A lysine on a strand stands out in a binding site otherwise built from helices and loops. The site belongs to a bacterial HTH marR-type domain-containing protein, and the binder is an antibody Fv with heavy (HC) and light (LC) chains. All structures and effects described here are predictions, and none rests on a binding measurement.

Target sequence: MKSSSNSNISSLESHLGFWLRFVSNHVSTQFSIQIEKEGVSISEWVALRHLFQSTESSTAELISALGMTKGAASKVVSRLEEKLYVKRVSNQVDKREQLLTLTSAGKAIVPRLATLADQNDAAFFECLSQSKRDALMGLLKEIATVHQLKKLPVD

Starting design: VH: EVQLVQSGAEVKKPGESLKISCKGSGYTAADLLVGWVRQMPGKGLEWMGIIIVEDSVTRYSPSFQGQVTISADKSITTAYLQWSSLKASDTAMYYCARVNVNREGAQDHWGQGTLVTVSS VL: DIVMTQTPLSSPVTLGQPASISCRSSQSLKFYNSNIFFYWLQQRPGQPPRLLIYETSKRYSGVPDRFSGSGAGTDFTLKISRVEAEDVGVYYCMQTLKSPYTFGGGTKVEIK

Backbone model:
Amino acid sequence: MKSSSNSNISSLESHLGFWLRFVSNHVSTQFSIQIEKEGVSISEWVALRHLFQSTESSTAELISALGMTKGAASKVVSRLEEKLYVKRVSNQVDKREQLLTLTSAGKAIVPRLATLADQNDAAFFECLSQSKRDALMGLLKEIATVHQLKKLPVD
Amino acid sequence: EVQLVQSGAEVKKPGESLKISCKGSGYTAADLLVGWVRQMPGKGLEWMGIIIVEDSVTRYSPSFQGQVTISADKSITTAYLQWSSLKASDTAMYYCARVNVNREGAQDHWGQGTLVTVSS
Amino acid sequence: DIVMTQTPLSSPVTLGQPASISCRSSQSLKFYNSNIFFYWLQQRPGQPPRLLIYETSKRYSGVPDRFSGSGAGTDFTLKISRVEAEDVGVYYCMQTLKSPYTFGGGTKVEIK
């Protein structure tokens, strides 16, 4: 007897991927509302945080760390330069290369945005116990490691 | 109390150089972004450019690019506006203003102004 | 450059009466859903400019509550609910969304 039924497909809501995307989209949407009041987009925030941690970055390093196309990264950098948060400096070893770094204005805004990011994360996940949050974090990191995921979320 | 104090009025002849100053009292160099604004006699306000005093990072309005030099000395929290060769058309009141990045670029503190008169 | 156009150019007003000043930008000043890159300045006769309203509608410290700002996108308004003698001067709108920063041409408020 053929047991094949090719008329049934899994519901979208039966997939963990649906729920991960659903929660992630709402976390990101709420955060974007908060930082837009500070004149910064999520893509710009990710770039600012990277530059805050790395001190200096080549354009190529930034593209790789952000996981976006060269064109998209170029637009993000141009916006941050326009806002006086980012400046270009010459690489002392290879003067053909331009490095990106934060201005003093950029260094000042990052801690303020980071506080908003912490508050947004807490607002979404404090409904879970610490042990459940730790377990969730561990599972997500395990999956990321197994699949060698490297792109950072930028939206 | 924070305060911007500008150098005094200047009377000059065409072709002379000039450097006027804007000193921030009660500011750190990192907290002091200075915009320069021109007001020609009987006219409105024109944004000339901005400097981050700590970094000396500058941005000029295209109308003033190459016409003036904006600079800073972070050790004394002072910004400067400079001409290498003044013209009669440079006769104006020049203001400095603190640009507040926490207020999305609002110019929330203003200097008293420096009147520059260029006449032959 | 973003052009800022103010109307009226002159607003003579009777003491105690309202005044309304409009500013229109050549491009939307909206950043996503926020209108935070727009300002009003006041310049009293013989004085430097001072900040009145920032982020479209927020009164700066020490500004009386008879001043209010509103607007979004390309259209912005400053209102003075009851004009006092000290309100005589020129009012400028300003944008900081895009370099170069630009001012409106000014509106002179005077007592008639």
């Amino acid at each position: 007897m053929k047991s094949s039924s090719n008329s049934n497909i899994s519901s979208l809501e039966s997939h963990l991927g649906f729920w991960l995307r659903f929660v992630s989209n709402h976390v990101s949407t709420q955060f974007s509302i908060q930082i837009e009041k500070e004149g910064v987009s999520i893509s710009e925030w990710v770039a600012l945080r990277h530059l805050f941690q790395s001190t200096e970055s080549s354009t190529a390093e930034l593209i790789s760390a952000l996981g976006m196309t060269k064109g998209a990264a170029s637009k993000v950098v141009s916006r941050l330069e326009e806002k006086l948060y980012v400046k270009r400096v010459s690489n002392q070893v290879d003067k053909r290369e331009q490095l990106l770094t934060l201005t003093s204005a950029g260094k000042a805004i990052v801690p303020r945005l980071a506080t908003l990011a912490d508050q947004n994360d807490a607002a979404f996940f404090e409904c879970l116990s610490q042990s459940k949050r730790d377990a969730l974090m561990g599972l997500l990191k395990e999956i990321a490691t197994v699949h060698q995921l490297k792109k950072l979320p930028v939206d | 109390e924070v305060q911007l104090v500008q150098s005094g009025a200047e009377v000059k002849k065409p072709g002379e150089s000039l450097k006027i100053s804007c000193k921030g009292s009660g500011y750190t160099a990192a907290d002091l972004l200075v915009g320069w604004v021109r007001q020609m006699p009987g006219k409105g306000l024109e944004w000339m450019g901005i400097i981050i005093v700590e970094d000396s990072v500058t941005r000029y309005s295209p109308s003033f690019q190459g016409q003036v030099t904006i600079s800073a000395d972070k050790s004394i929290t002072t910004a400067y506006l400079q001409w290498s060769s003044l013209k009669a058309s440079d006769t104006a009141m020049y203001y400095c203003a603190r640009v507040n990045v926490n207020r999305e670029g609002a110019q929330d503190h203003w200097g008293q102004g420096t009147l520059v008169t260029v006449s032959s | 450059d973003i052009v800022m156009t103010q109307t009226p150019l002159s607003s003579p007003v009777t003491l105690g009466q309202p005044a309304s000043i409009s500013c229109r930008s050549s491009q939307s000043l909206k950043f996503y859903n926020s209108n935070i890159f727009f300002y009003w300045l006041q310049q009293r006769p013989g004085q430097p400019p001072r900040l009145l309203i920032y982020e479209t509608s927020k009164r700066y410290s020490g500004v009386p509550d008879r001043f209010s700002g509103s607007g979004a996108g390309t259209d912005f308004t400053l209102k003075i609910s009851r004009v006092e003698a000290e309100d005589v001067g020129v009012y400028y709108c300003m944008q900081t969304l895009k370099s170069p920063y630009t001012f409106g041409g000014g509106t002179k408020v005077e007592i008639k």

Numbering runs sequentially along each chain, and residues without an HC or LC label belong to the target. In the starting model, CDR-H2 meets that lysine, K87, along with E81, E82, L84, T103 and S104. CDR-H3 reaches E38 and R112, while CDR-L1 covers E36 to S41. Each mutant is made from, and compared with, the best design so far.

LC Y32D: a worse binder, by prediction. The tyrosine, in CDR-L1, rests against E36 and S41, whereas the mutant cannot be placed reliably on the target. Aspartate probably suffers from bringing a negative charge close to E36.

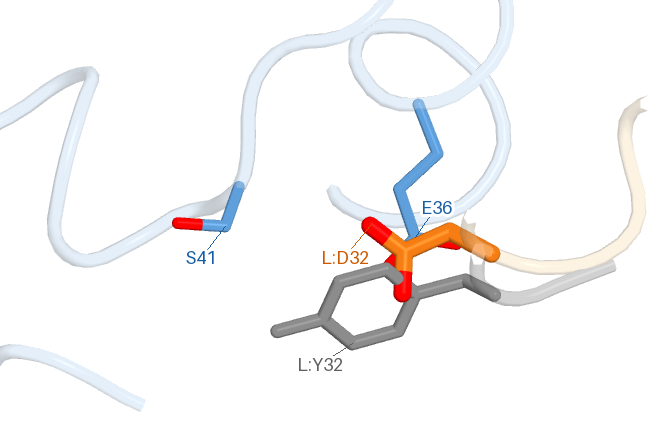
LC Y32D is shown near E36 and S41, with the old side chain in gray, the new one in orange and target residues in blue. These views use one predicted model apiece and draw its polar contacts as dashes; the text goes by what most predictions agree on, which may be fewer bonds.

Once HC I50L is introduced, the predicted interaction with the target weakens. This CDR-H2 isoleucine lies against L84, and the leucine version yields no dependable model of the complex. Both side chains are hydrophobic and equal in size, so the position of the branch may matter to the fit.

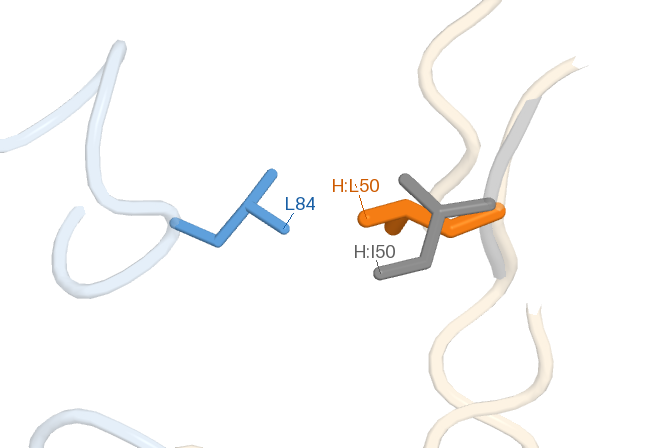
HC I50L is overlaid on the earlier design's pose beside target L84.

HC D55S + LC F31Y is worth a look, because it is expected to impair binding. HC D55 forms a salt bridge with K87, touches T103 and hydrogen-bonds to the backbone and side chain of S104. LC F31 lies across E36, G39, V40 and S41. The mutant's binding geometry is uncertain. Serine cannot keep the salt bridge, and tyrosine adds a hydroxyl that needs accommodating, but their effects are not separated here.

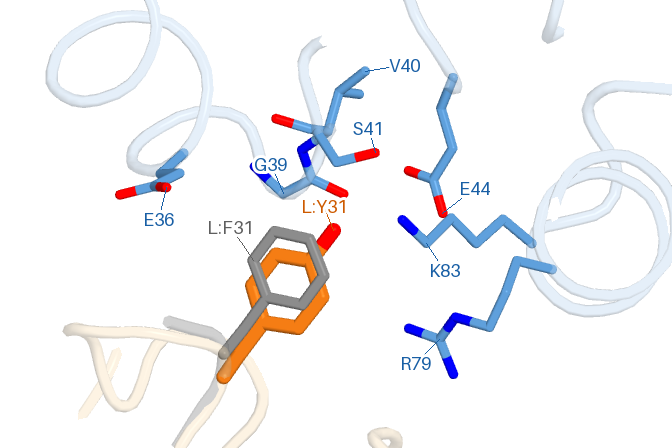
LC F31Y is overlaid on the earlier pose among target E36, G39, V40, S41, E44, R79 and K83.

LC I36F: weaker predicted binding. The CDR-L1 isoleucine contacts K37 and E38, and no trustworthy arrangement emerges with phenylalanine. A larger, rigid ring may fit poorly against these charged helical residues.

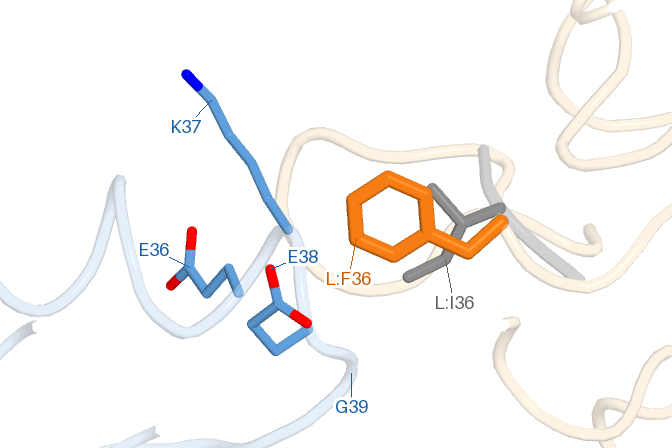
LC I36F is superposed on the earlier pose next to target E36, K37, E38 and G39.

With HC I52Q in place, the modelled interaction weakens. The isoleucine sits against T103 in CDR-H2's part of the interface, and the glutamine's contacts cannot be assigned with confidence. A flexible, polar side chain is plausibly a poorer partner for the threonine than a compact, nonpolar one. The starting design remains the best design so far.

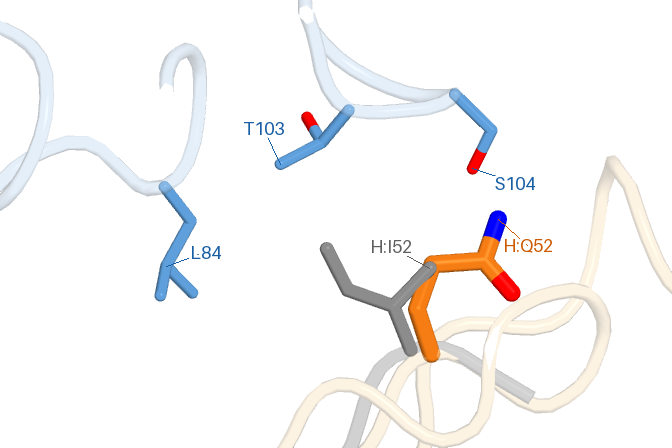
HC I52Q is overlaid on the earlier pose with target L84, T103 and S104.

HC G105W merits attention, because it improves predicted binding. The CDR-H3 glycine makes no consistent contact with the target, whereas tryptophan settles against K83, L84 and Y85. Its broad ring probably buries surface that glycine leaves uncovered, and it suits a leucine, a tyrosine and the hydrocarbon stem of a lysine. This swap is carried forward.

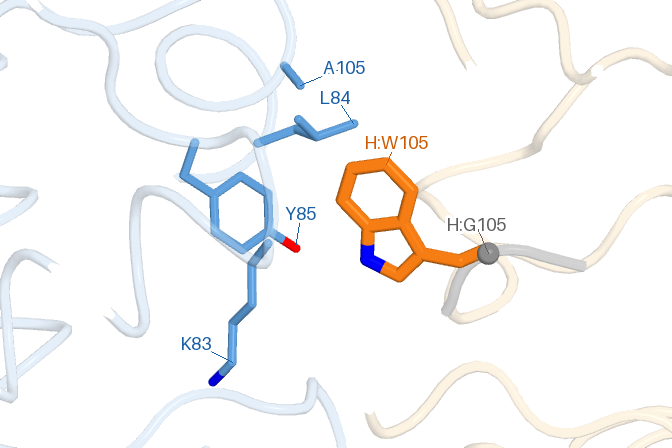
HC G105W is shown with target K83, L84, Y85 and A105.

LC I36N: essentially no change in predicted binding. In the best design so far, the isoleucine leans on K37, which asparagine only grazes. Elsewhere, HC D55 gains packing against K87 and HC W105 against A105, while HC I50 loses L84, HC E104 loses its packing with E38 and HC N102 loses its hydrogen bond to R112. These shifts may offset one another, or close packing on K37 may contribute little. The swap is not kept.

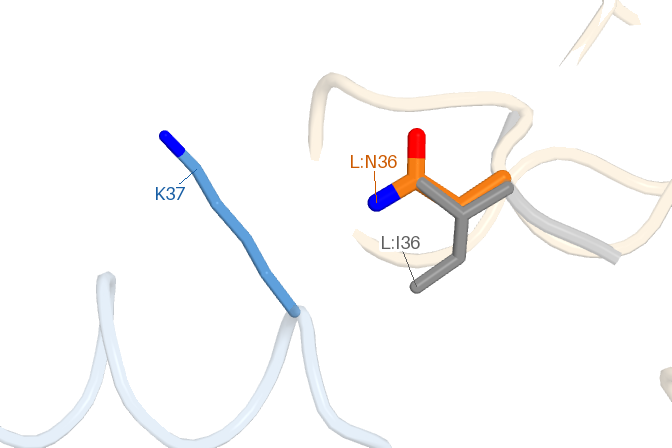
LC I36N is shown beside target K37, with the old binder laid onto the new pose.

Once LC F31Y + LC I36K is introduced, the computed interaction stays about as strong as before. The tyrosine retains G39 and hydrogen-bonds to K83, but gives up the phenylalanine's contacts with E36 and V40. The lysine still lies against K37, adding a hydrogen bond to its backbone and a salt bridge with E38. Meanwhile, packing is lost between HC V101 and Y85, HC N102 and R112, and HC E104 and E38. The new polar bonds may merely repay these losses, and neither swap is retained. Tolerance of LC Y31 here hints that HC D55S caused the earlier decline, although the backgrounds differ.

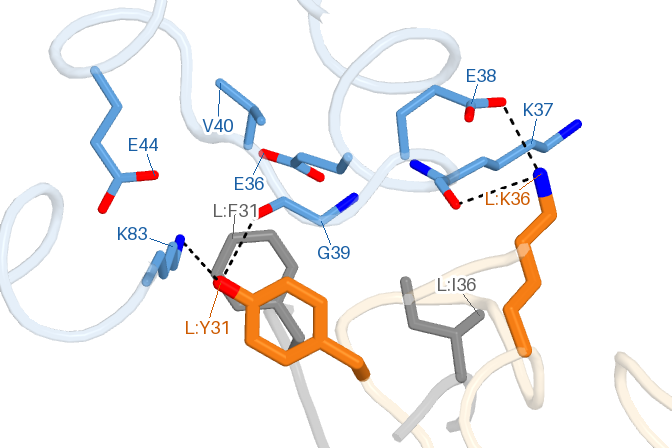
LC F31Y + LC I36K is shown with target E36 to V40, E44 and K83.

HC E54T is worth examining, because it severely impairs predicted binding. The CDR-H2 glutamate rests on S104, and the threonine mutant has no reliable placement. That modest contact does not explain so large an effect, though a β-branched residue might disturb the loop that presents HC D55.

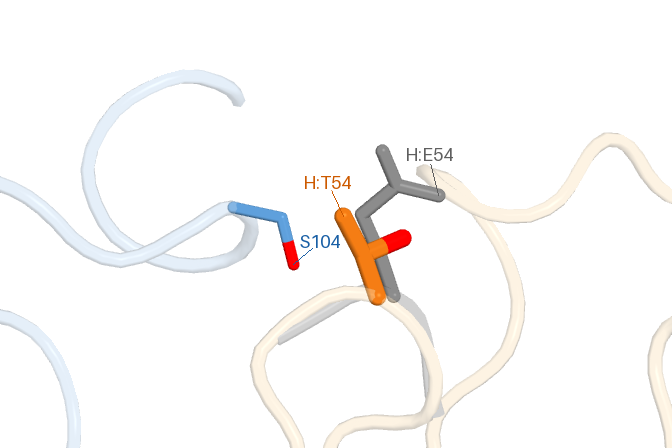
HC E54T is shown next to target S104.

HC D55T + HC R59G: a far worse binder in the prediction. Beforehand, HC D55 engages K87, T103 and S104, while HC R59 hydrogen-bonds to the E81 backbone and lies along L84. Afterwards, the complex cannot be modelled with confidence. Threonine lacks the charge to pair with K87 and glycine has no side chain, so CDR-H2 probably loses support at both positions, in unknown proportions.

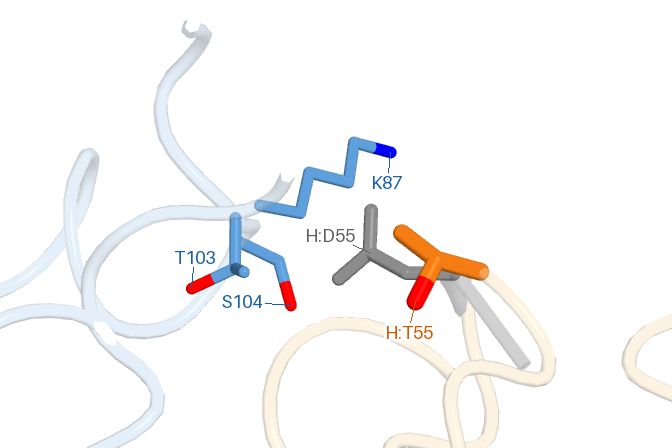
HC D55T is superposed on the earlier pose with target K87, T103 and S104.

When HC N102L is introduced, the predicted interaction strengthens. The CDR-H3 asparagine touches R112 and hydrogen-bonds to it. Leucine keeps the packing, offers a hydrogen bond to R112 through its backbone and also reaches I109, while HC W105 picks up A105. The likely benefit is nonpolar coverage of this helix, including the stem of the arginine. The swap joins HC G105W in the best design so far.

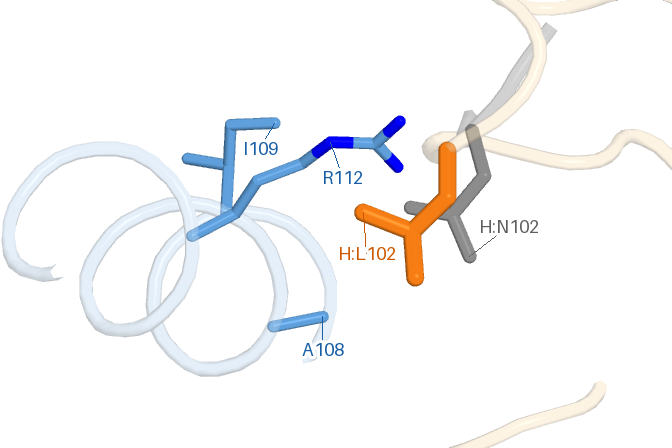
HC N102L is shown against target A108, I109 and R112.

HC E104P deserves a look, because it is computed to improve binding. The CDR-H3 glutamate presses against E38, placing negative charges side by side, whereas proline has no persistent target contact. The gain comes even though HC V101 loses I109 and HC W105 loses K83. Relief of repulsion is the simplest reading, and a stiffer loop may also help. The proline is carried forward.

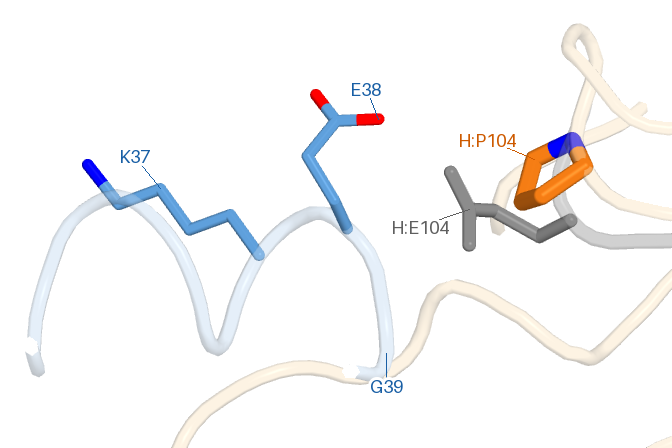
HC E104P is shown near target K37, E38 and G39.

HC V57D: a much poorer predicted binder. The CDR-H2 valine lies against K87, and aspartate replaces that packing with a salt bridge. However, HC D55 loses its packing with K87 and T103, and the HC A30 backbone loses a hydrogen bond to S104. A second carboxylate beside HC D55 may compete for the lysine and unsettle the loop, costing more than the new ion pair returns.

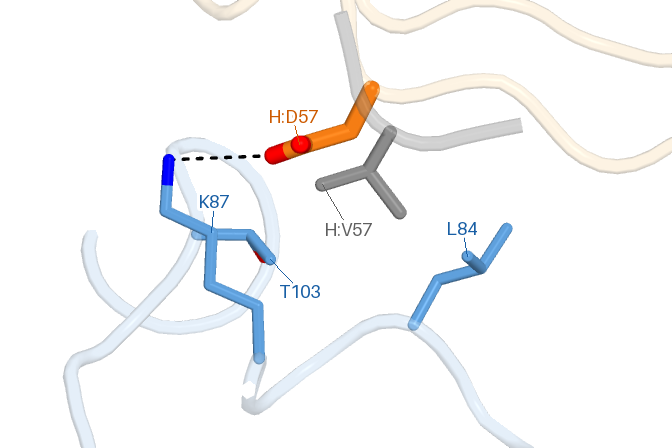
HC V57D is shown with target L84, K87 and T103.

Once HC L102G is made, the interaction is predicted to weaken. Leucine covers I109 and R112, while glycine only brushes E38 and R112. HC W105 regains K83 and the LC S99 backbone gains a hydrogen bond to E82, but the HC A30 bond to S104 disappears, as does packing of HC D55 with K87 and HC V101 with A105. Together with the asparagine comparison, this suggests that nonpolar bulk is useful here. The leucine stays.

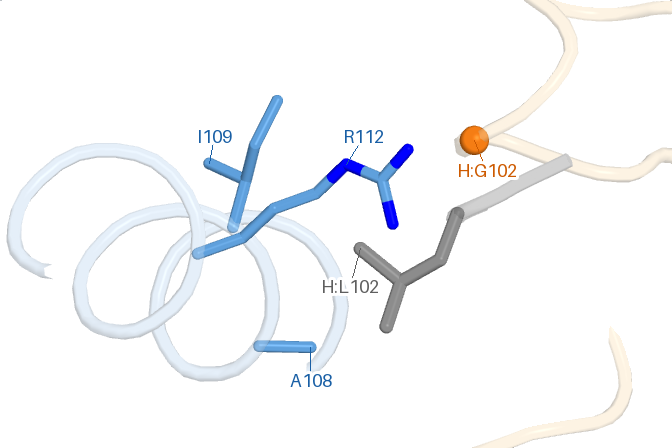
HC L102G is shown beside target A108, I109 and R112.

HC P104K + LC Y32G is of interest, because it improves modelled binding. Where proline has no lasting contact, lysine lies against E38 and forms a salt bridge with it, although it also approaches the like-charged R112. Glycine gives up the tyrosine's packing with E36 and S41, keeping only a faint touch on E36, and HC W105 recovers K83. The salt bridge is an appealing explanation, but neither swap is tested alone. The result also suggests that LC Y32D suffers from its added charge more than from the missing ring. Both swaps are kept.

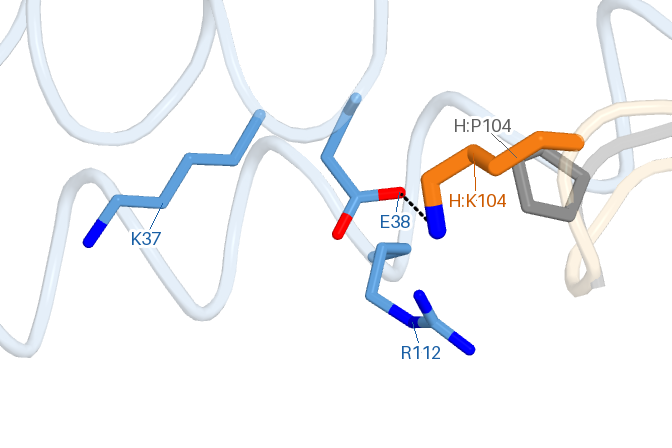
HC P104K is shown with target K37, E38 and R112.

The best design overall is HC N102L + HC E104K + HC G105W + LC Y32G relative to the start. It is predicted to bind far better than the starting design, and its interface is modelled with confidence.

Final design: VH: EVQLVQSGAEVKKPGESLKISCKGSGYTAADLLVGWVRQMPGKGLEWMGIIIVEDSVTRYSPSFQGQVTISADKSITTAYLQWSSLKASDTAMYYCARVNVLRKWAQDHWGQGTLVTVSS VL: DIVMTQTPLSSPVTLGQPASISCRSSQSLKFGNSNIFFYWLQQRPGQPPRLLIYETSKRYSGVPDRFSGSGAGTDFTLKISRVEAEDVGVYYCMQTLKSPYTFGGGTKVEIK

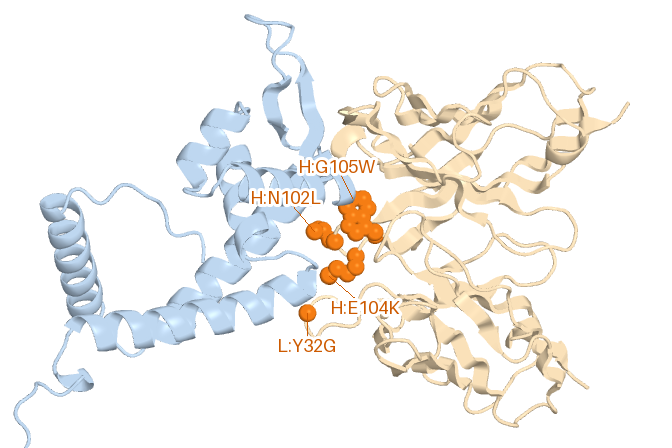
The whole final complex is shown with the target in pale blue, the binder in pale orange and the side chains that differ from the start as orange spheres.

For this target, the predictions favor an intact CDR-H2: isoleucines at HC 50 and 52 against L84 and T103, glutamate at HC 54, aspartate at HC 55 linking K87 to S104, valine at HC 57 and arginine at HC 59. The evidence for HC 55 and 59 comes only from paired swaps. In CDR-H3, they favor a large aromatic at HC 105 over K83, L84, Y85 and A105, where tryptophan also hydrogen-bonds to Y85 in the final model, and a leucine-sized hydrophobe at HC 102 against I109 and R112. At HC 104, facing E38, proline is preferred to glutamate, and lysine does better still when paired with glycine at LC 32. CDR-L1 covers E36 to V40 and appears more tolerant, accepting polar residues at LC 36. The changes to avoid are acidic side chains facing E36 or E38, an aspartate at HC 57, a bulky ring at LC 36 and loss of the side chain at HC 102.